# Holding a Surface That Is Both Charged and Greasy

How does a small protein grip a surface that changes character every few residues? The target here is a SET domain-containing protein from the sea bass *Dicentrarchus labrax*. Many SET domains are enzymes that attach methyl groups to lysines. The patch in question sets arginines on a helix beside a strand rich in phenylalanine, with prolines, a tryptophan and a methionine close by. Salt bridges suit one part and greasy side chains suit another, and one small binder has to serve both.

Target sequence: MPPRVSPLKDALQHLHSKTDKTSKLEVKYINAVKGRGIFALSSFSKGDFVLEYRGDMIDNAESQRRRRIYHPSCVAFMFSFKWRGRTWCIDASQEDGSFGRLVNDEHIRPNCRMKRIDVDRKPHLCLFALNDIQHGEEITYDYGGEDCPWRMQMTMNAADVIIPVDSSHPADLLETRMDETAQDTNQQ

Starting binder, 65 residues: MDIWDRLSPRQRDAVLRILERLEEEYGGELSNPGGALRRLARDEELFDRFIRRYGPDDPAFADYQ

Here is the predicted structure of the unmutated complex.
Amino acid sequence: MPPRVSPLKDALQHLHSKTDKTSKLEVKYINAVKGRGIFALSSFSKGDFVLEYRGDMIDNAESQRRRRIYHPSCVAFMFSFKWRGRTWCIDASQEDGSFGRLVNDEHIRPNCRMKRIDVDRKPHLCLFALNDIQHGEEITYDYGGEDCPWRMQMTMNAADVIIPVDSSHPADLLETRMDETAQDTNQQ
Amino acid sequence: MDIWDRLSPRQRDAVLRILERLEEEYGGELSNPGGALRRLARDEELFDRFIRRYGPDDPAFADYQ
């Protein structure tokens, strides 16, 4: 049996070769709303490296210039991140055959997490499994940042089965009752 | 076809300004506001809620209903 490769070592091999796991992942059309997605052809274990989000790394000023030129269908491939106290972007709007740009957003139960991995003093955005992933599951991660208002807006609109949180003017309503408060801390 | 294609250039610019401000104020370590923009462009109900919440004072949307 070949020795098991650690998640980090596995990631480094793919980062250096600029390759995807074409024997473990496939591109599939889902529907008109989501377009394409990435699906598991074999299992992944929790913590495994899945893929890199490859694209053109640009600074924030250039990303803002491109957003004014691009159609929203292209802007959707621009992923921002903080690195060394500045905002940067990976622009994956050009189809390059890589899989990362095709992974869809999932806010409620994603099976992967995007992480920044610094290799040779360069940042890379990589997906790692949050839990075991079975054959046939769609690879997903949460696109949003912390406390993003557009995330809450979209969740409330997309989640008719989830009670929307009203804008909470009284910050006190999120009090968990430890006193008697029947305080409506779950107003959030 | 979608809402974005029906917006004026002034309205498009306003949407982008609003998203930039929200990203600056609320963005975390990693974010894809372009994914939000794509969804806004494709979902009129979501777009309406977005504008009513974040854009009601922008001149580009002064008469927006």

Every structure and every effect on binding described here is computed, not measured.

The starting binder has three helices. In its model, D13 and E23 on helix 1 form salt bridges with the target's R68 and R67. The loop after that helix pairs its backbone with the target strand at S80 and K82, while L30 rests among F79, F81, M114 and L125. Helix 2 runs along the target's P72, V75 and A76. This is the first parent, and each later design is compared with the best one so far.

## The first helix and the glycine turn

What happens if a greasy side chain in the middle of helix 1 keeps its size but changes its shape, as in L16I? This design is expected to help, and it becomes the parent. L16 lies against the target's R68, whereas I16 touches both R67 and R68. The pose also shifts: E20 gains a salt bridge with R67, while E23 loses its own to that residue. Perhaps the branched side chain simply fits better between the two arginines.

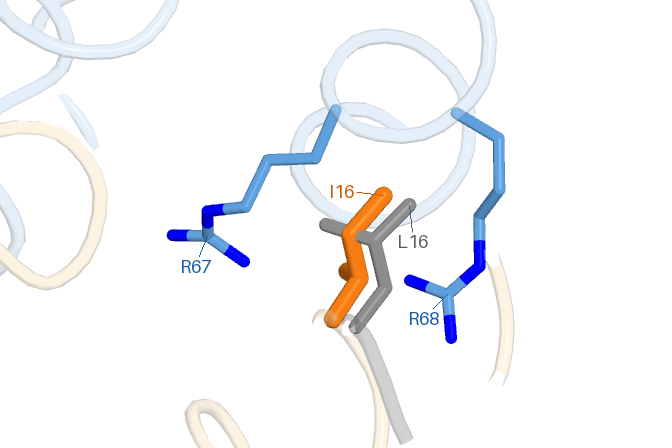
Close-up of L16I, with the old side chain in gray, the new one in orange and the target's R67 and R68 in blue. Dashes in these pictures mark polar contacts in a single prediction; some don't hold up in repeat predictions, and the text doesn't count them.

Now consider the loop just after helix 1. What does G28P do there, trading the most flexible residue for the most rigid? It is expected to hurt badly, and the parent stays. G28 makes only slight contact with the target's K82 and D147, and with proline the model finds no placement it can trust. The likely reason is that proline's rigidity does not suit this turn.

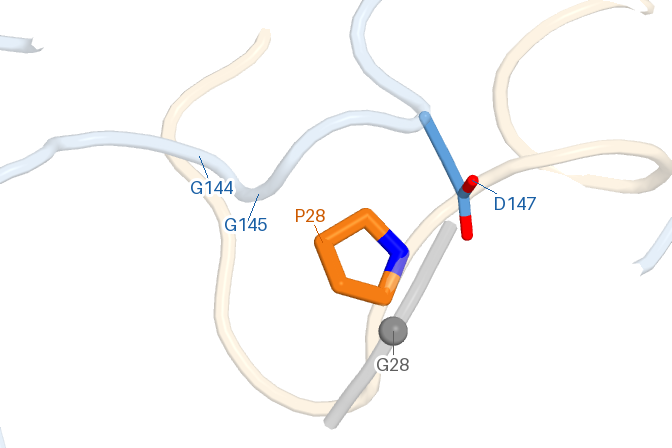
Close-up of G28P, with the target's G144, G145 and D147.

Back on helix 1, should position 16 carry a negative charge, as in I16D? This substitution is expected to hurt badly, so I16 stays. I16 rests on the target's R67 and R68, and an acid might seem a natural partner for them. Yet no reliable pose emerges. Charge alone would not predict this, so the inference is that the greasy surface matters more here.

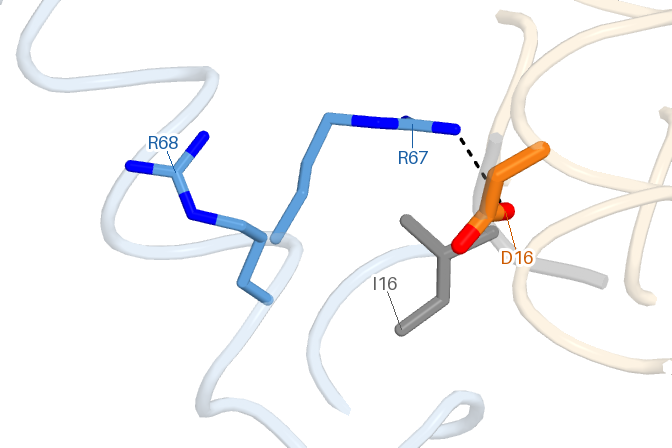
Close-up of I16D, with the target's R67 and R68.

If the turn is to change, is a small polar residue a gentler choice, as in G28S? This design is expected to hurt, though less than the proline did, and the parent is kept. S28 grazes the target's K82 and G144, where G28 grazes K82 and D147. The shifted pose even gains contacts, with Y26 against P149 and the backbone of N32 bonded to that of Y143. The contacts therefore don't explain the loss; glycine's unique flexibility may.

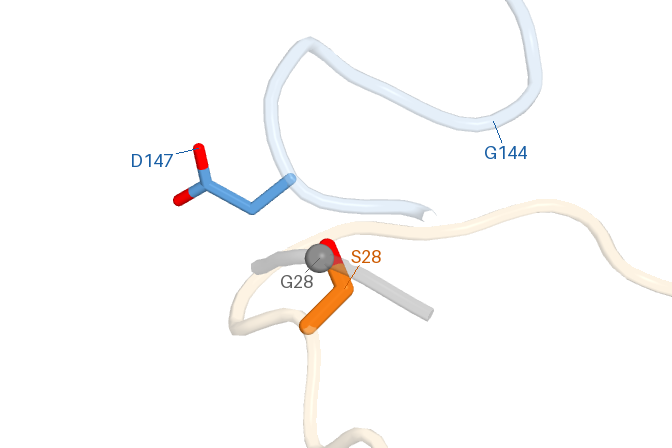
Close-up of G28S, with the target's G144 and D147.

## The first helix and the strand-pairing loop

What if three positions change at once: D13K and E20T on helix 1, and L30V in the loop? Together they are expected to hurt badly, and none is carried forward. In the parent, D13 bridges to the target's R68, E20 bridges to R67 and R68 and lies on Q64, and L30 sits among F79, F81 and M114. The new design has no dependable pose. Two acids facing arginines are gone and a positive charge has arrived, which plausibly costs attraction, but the three effects cannot be separated.

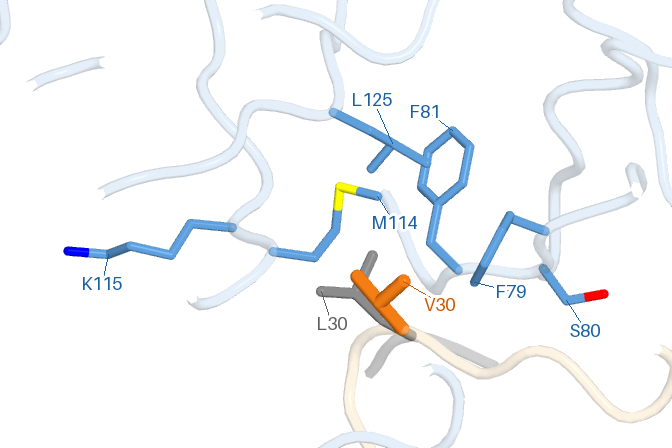
Close-up of L30V, with the target's F79, S80, F81, M114, K115 and L125.

Can position 20 be tested by itself? E20R does so, reversing the charge at one point on helix 1. It is expected to hurt badly, and E20 remains. The glutamate forms salt bridges with the target's R67 and R68 and rests on Q64; with arginine, the model cannot place the binder convincingly. Like charges repel, and that is the simplest reading.

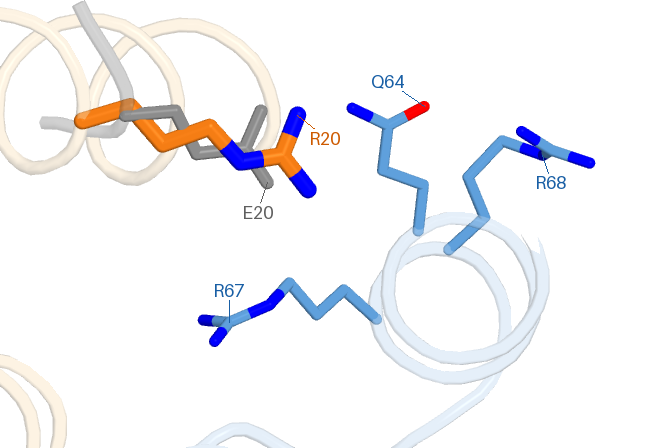
Close-up of E20R, with the target's Q64, R67 and R68.

Further along helix 1, how much depends on a leucine? L22S swaps it for something small and polar. The substitution is expected to hurt badly, so the parent is unchanged. L22 touches the target's W150 only lightly, and S22 comes with no believable pose. A polar serine is a poorer neighbor for tryptophan, but so light a contact doesn't account for so large a loss.

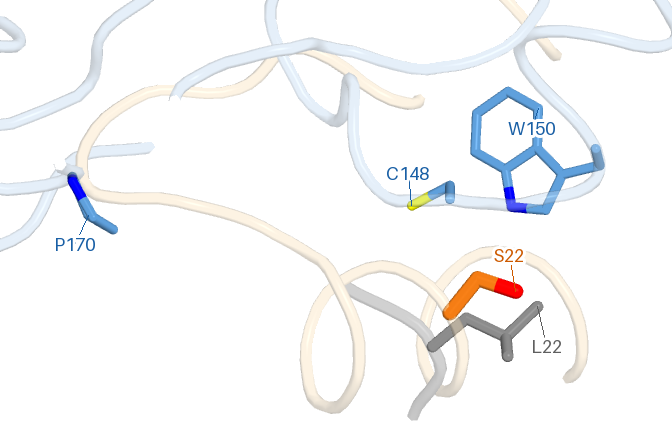
Close-up of L22S, with the target's C148, W150 and P170.

What about Y26F at the end of helix 1, joined by L30N and S31R in the loop? This design is expected to hurt badly, and all three are dropped. In the parent, the side chain of Y26 hydrogen-bonds to the backbone of the target's S168, L30 lies against F79, F81 and M114, and the backbone of S31 pairs with that of S80. None of this survives in a trustworthy model. Polar asparagine probably suits the greasy pocket poorly, though the blame cannot be divided.

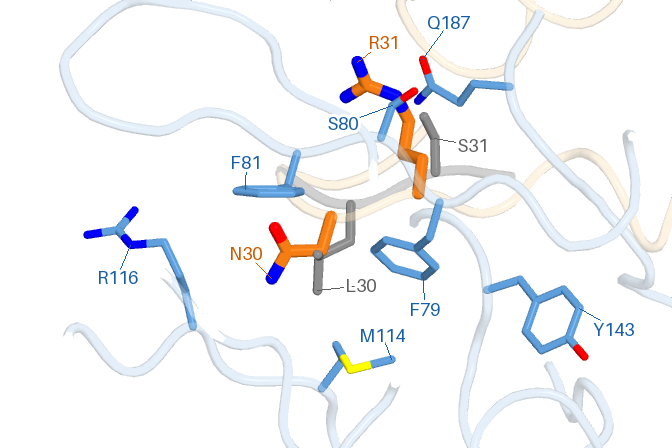
Close-up of L30N and S31R, with the target's F79, S80, F81, M114, R116, Y143 and Q187.

## The second helix and its neighbors

Does an alanine on helix 2 have room for a charge? In A41D, the smallest of greasy side chains becomes an acid. That is expected to hurt badly, and A41 stays. The alanine rests on the target's P72, while D41 holds no steady contact at all. E20 also lets go of Q64, although N32 gains a backbone hydrogen bond with Y143. A charged group has little to gain beside a proline, which may be why the position suffers.

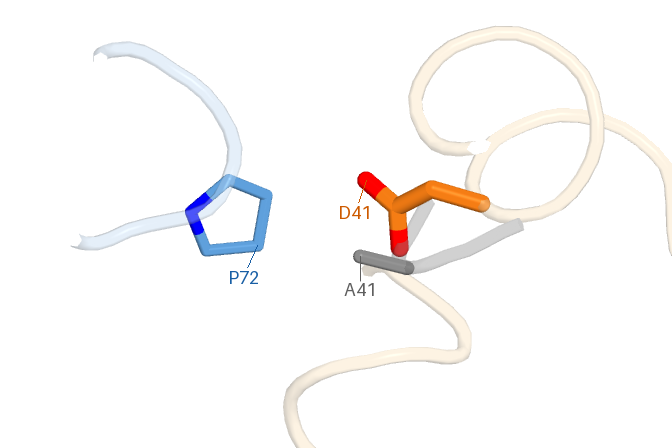
Close-up of A41D, with the target's P72.

Return to helix 1: what do I16M, E24Q and Y26R do in combination? They are expected to hurt badly, and the parent keeps its own residues. I16 lies on the target's R67 and R68, E24 has no steady partner, and Y26 hydrogen-bonds through its side chain to the backbone of S168. The changed binder gets no firm placement. Trading an aromatic ring for a positive charge may contribute, but nothing here isolates it.

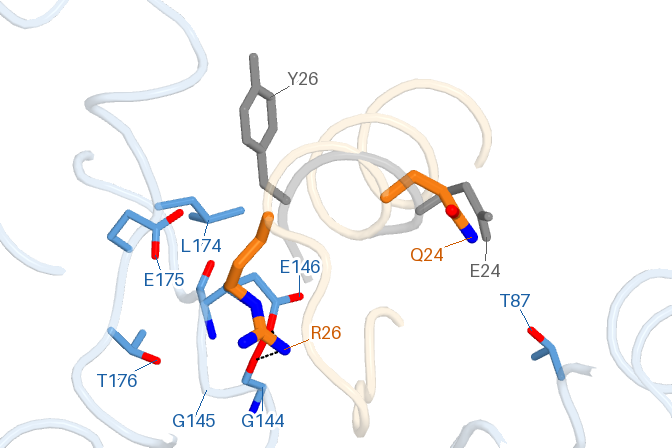
Close-up of Y26R and E24Q, with the target's T87, G144, G145, E146, L174, E175 and T176.

At the start of helix 2, what follows when a proline gives way to a branched greasy residue, P33I? This design is expected to help, and it becomes the parent. The position's own contacts hardly change: P33 brushes the target's R67 and S80, I33 brushes R67 and M78. Elsewhere the shifted pose gains a salt bridge between E29 and R116, and loses I16's contact with R68 and L30's with F81. The new charge pair may help, but the contacts give no clear explanation.

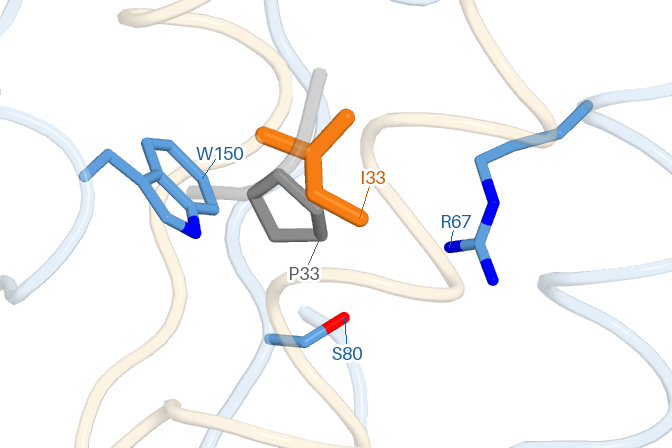
Close-up of P33I, with the target's R67, S80 and W150.

Farther along helix 2, what if a residue with no steady target contact is shortened, as in R42S? It is expected to hurt badly, and R42 is retained. Neither side chain holds a lasting contact. The pose shifts, I33 moves onto the target's R67, and I16 leaves V75. These small exchanges don't explain so large an effect, and it is better to say so than to invent a cause.

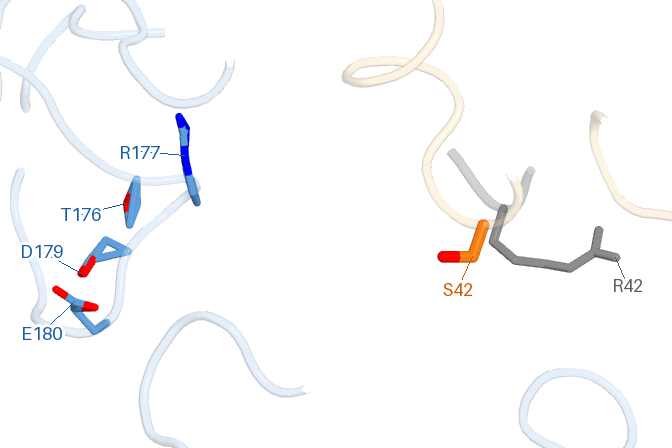
Close-up of R42S, with the target's T176, R177, D179 and E180.

Is a long, charged side chain or a greasy one the better choice in the middle of helix 2? R38L puts the question directly. The substitution is expected to help, and the new design becomes the parent. R38 hydrogen-bonds to the target's Y143 and to the backbone of A76, and it also lies against A76, F77 and Y143. L38 gives all that up and settles on P72 and S73. Meanwhile E23 regains a salt bridge with R67, and I16 returns to R68. A greasy side chain probably suits the proline better.

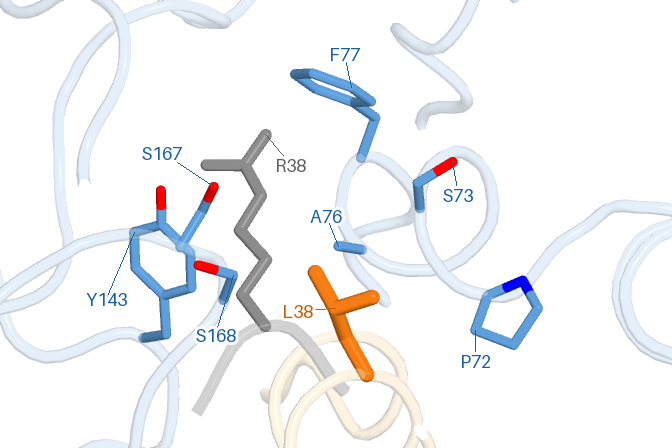
Close-up of R38L, with the target's P72, S73, A76, F77, Y143, S167 and S168.

## The loop and all three helices

Can the loop's greasy anchor grow while helix 2 changes too? One design combines L30F with G35A and R39K. It is expected to help, and all three substitutions enter the parent. L30 touches the target's F79, F81, M114 and L125; F30 keeps the first three, leaves L125 and adds K115 and R116. A35 now lies on Y143, where G35 only skims A76. R39 gives up a salt bridge with D105 but also its closeness to the like-charged R151, and K39 rests on M154. The larger aromatic ring may cover more surface, yet the credit belongs to the trio.

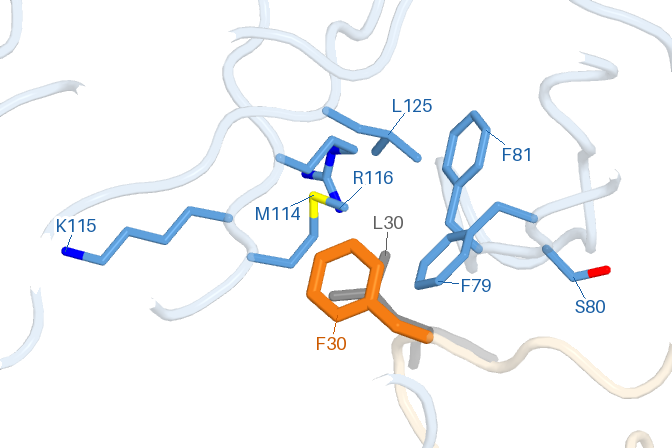
Close-up of L30F, with the target's F79, S80, F81, M114, K115, R116 and L125.

And what of E20H and Y26V on helix 1, together with R53Q on helix 3? This design is expected to hurt badly, and the parent stands. E20 has salt bridges with the target's R67 and R68 as well as contact with Q64; H20 keeps only Q64. Y26 lies on P149, while V26 moves to D147 and C148. R53 touches Q153, and Q53 has no steady partner. Losing the acid beside two arginines is a plausible cost, though the three changes remain entangled.

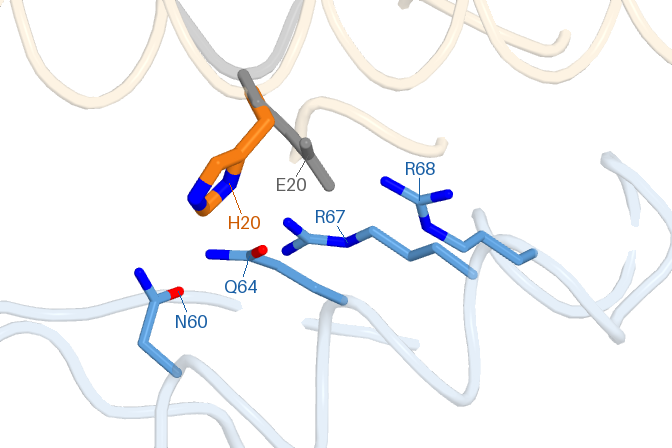
Close-up of E20H, with the target's N60, Q64, R67 and R68.

So which design stands at the end? It is the parent carrying L16I, L30F, P33I, G35A, R38L and R39K, and it is predicted to bind far better than the starting binder.

Final binder: MDIWDRLSPRQRDAVIRILERLEEEYGGEFSNIGAALLKLARDEELFDRFIRRYGPDDPAFADYQ

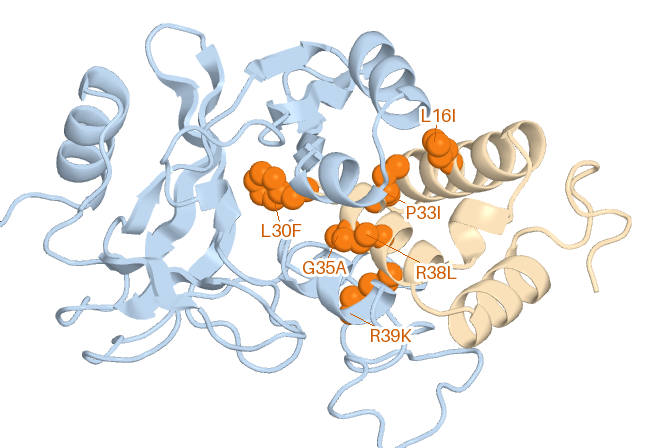
The whole final complex, with the target in pale blue, the binder in pale orange and the side chains that differ from the start as orange spheres.

## What this target wants from a binder

What do the predictions favor? Facing the target's R67 and R68, they favor acids at positions 13 and 20, with a greasy isoleucine between them at 16. The case is firmest at 20, where arginine alone is expected to hurt badly; lysine at 13 was seen only in company. At 16, an acid fails by itself, so negative charge is not welcome everywhere near those arginines.

In the loop, the predictions favor glycine at 28, and a large greasy residue at 30 against F79, F81 and M114. Phenylalanine there arrived with two other changes, so its own share is unknown. Residues 29 and 31 pair their backbones with K82 and S80, and E29 also bridges to R116.

On helix 2, leucine at 38 and alanine at 41 suit the ground around P72, and isoleucine is favored at 33. Leucine at 22, near W150, and arginine at 42 are worth keeping, even though the contacts don't fully say why. Tyrosine at 26 looks sensible, but its replacements were never tested alone.

What should be avoided? The predictions speak against positive charge at 20, a negative charge at 16 or 41, a small polar residue at 22, and any loss of glycine at 28.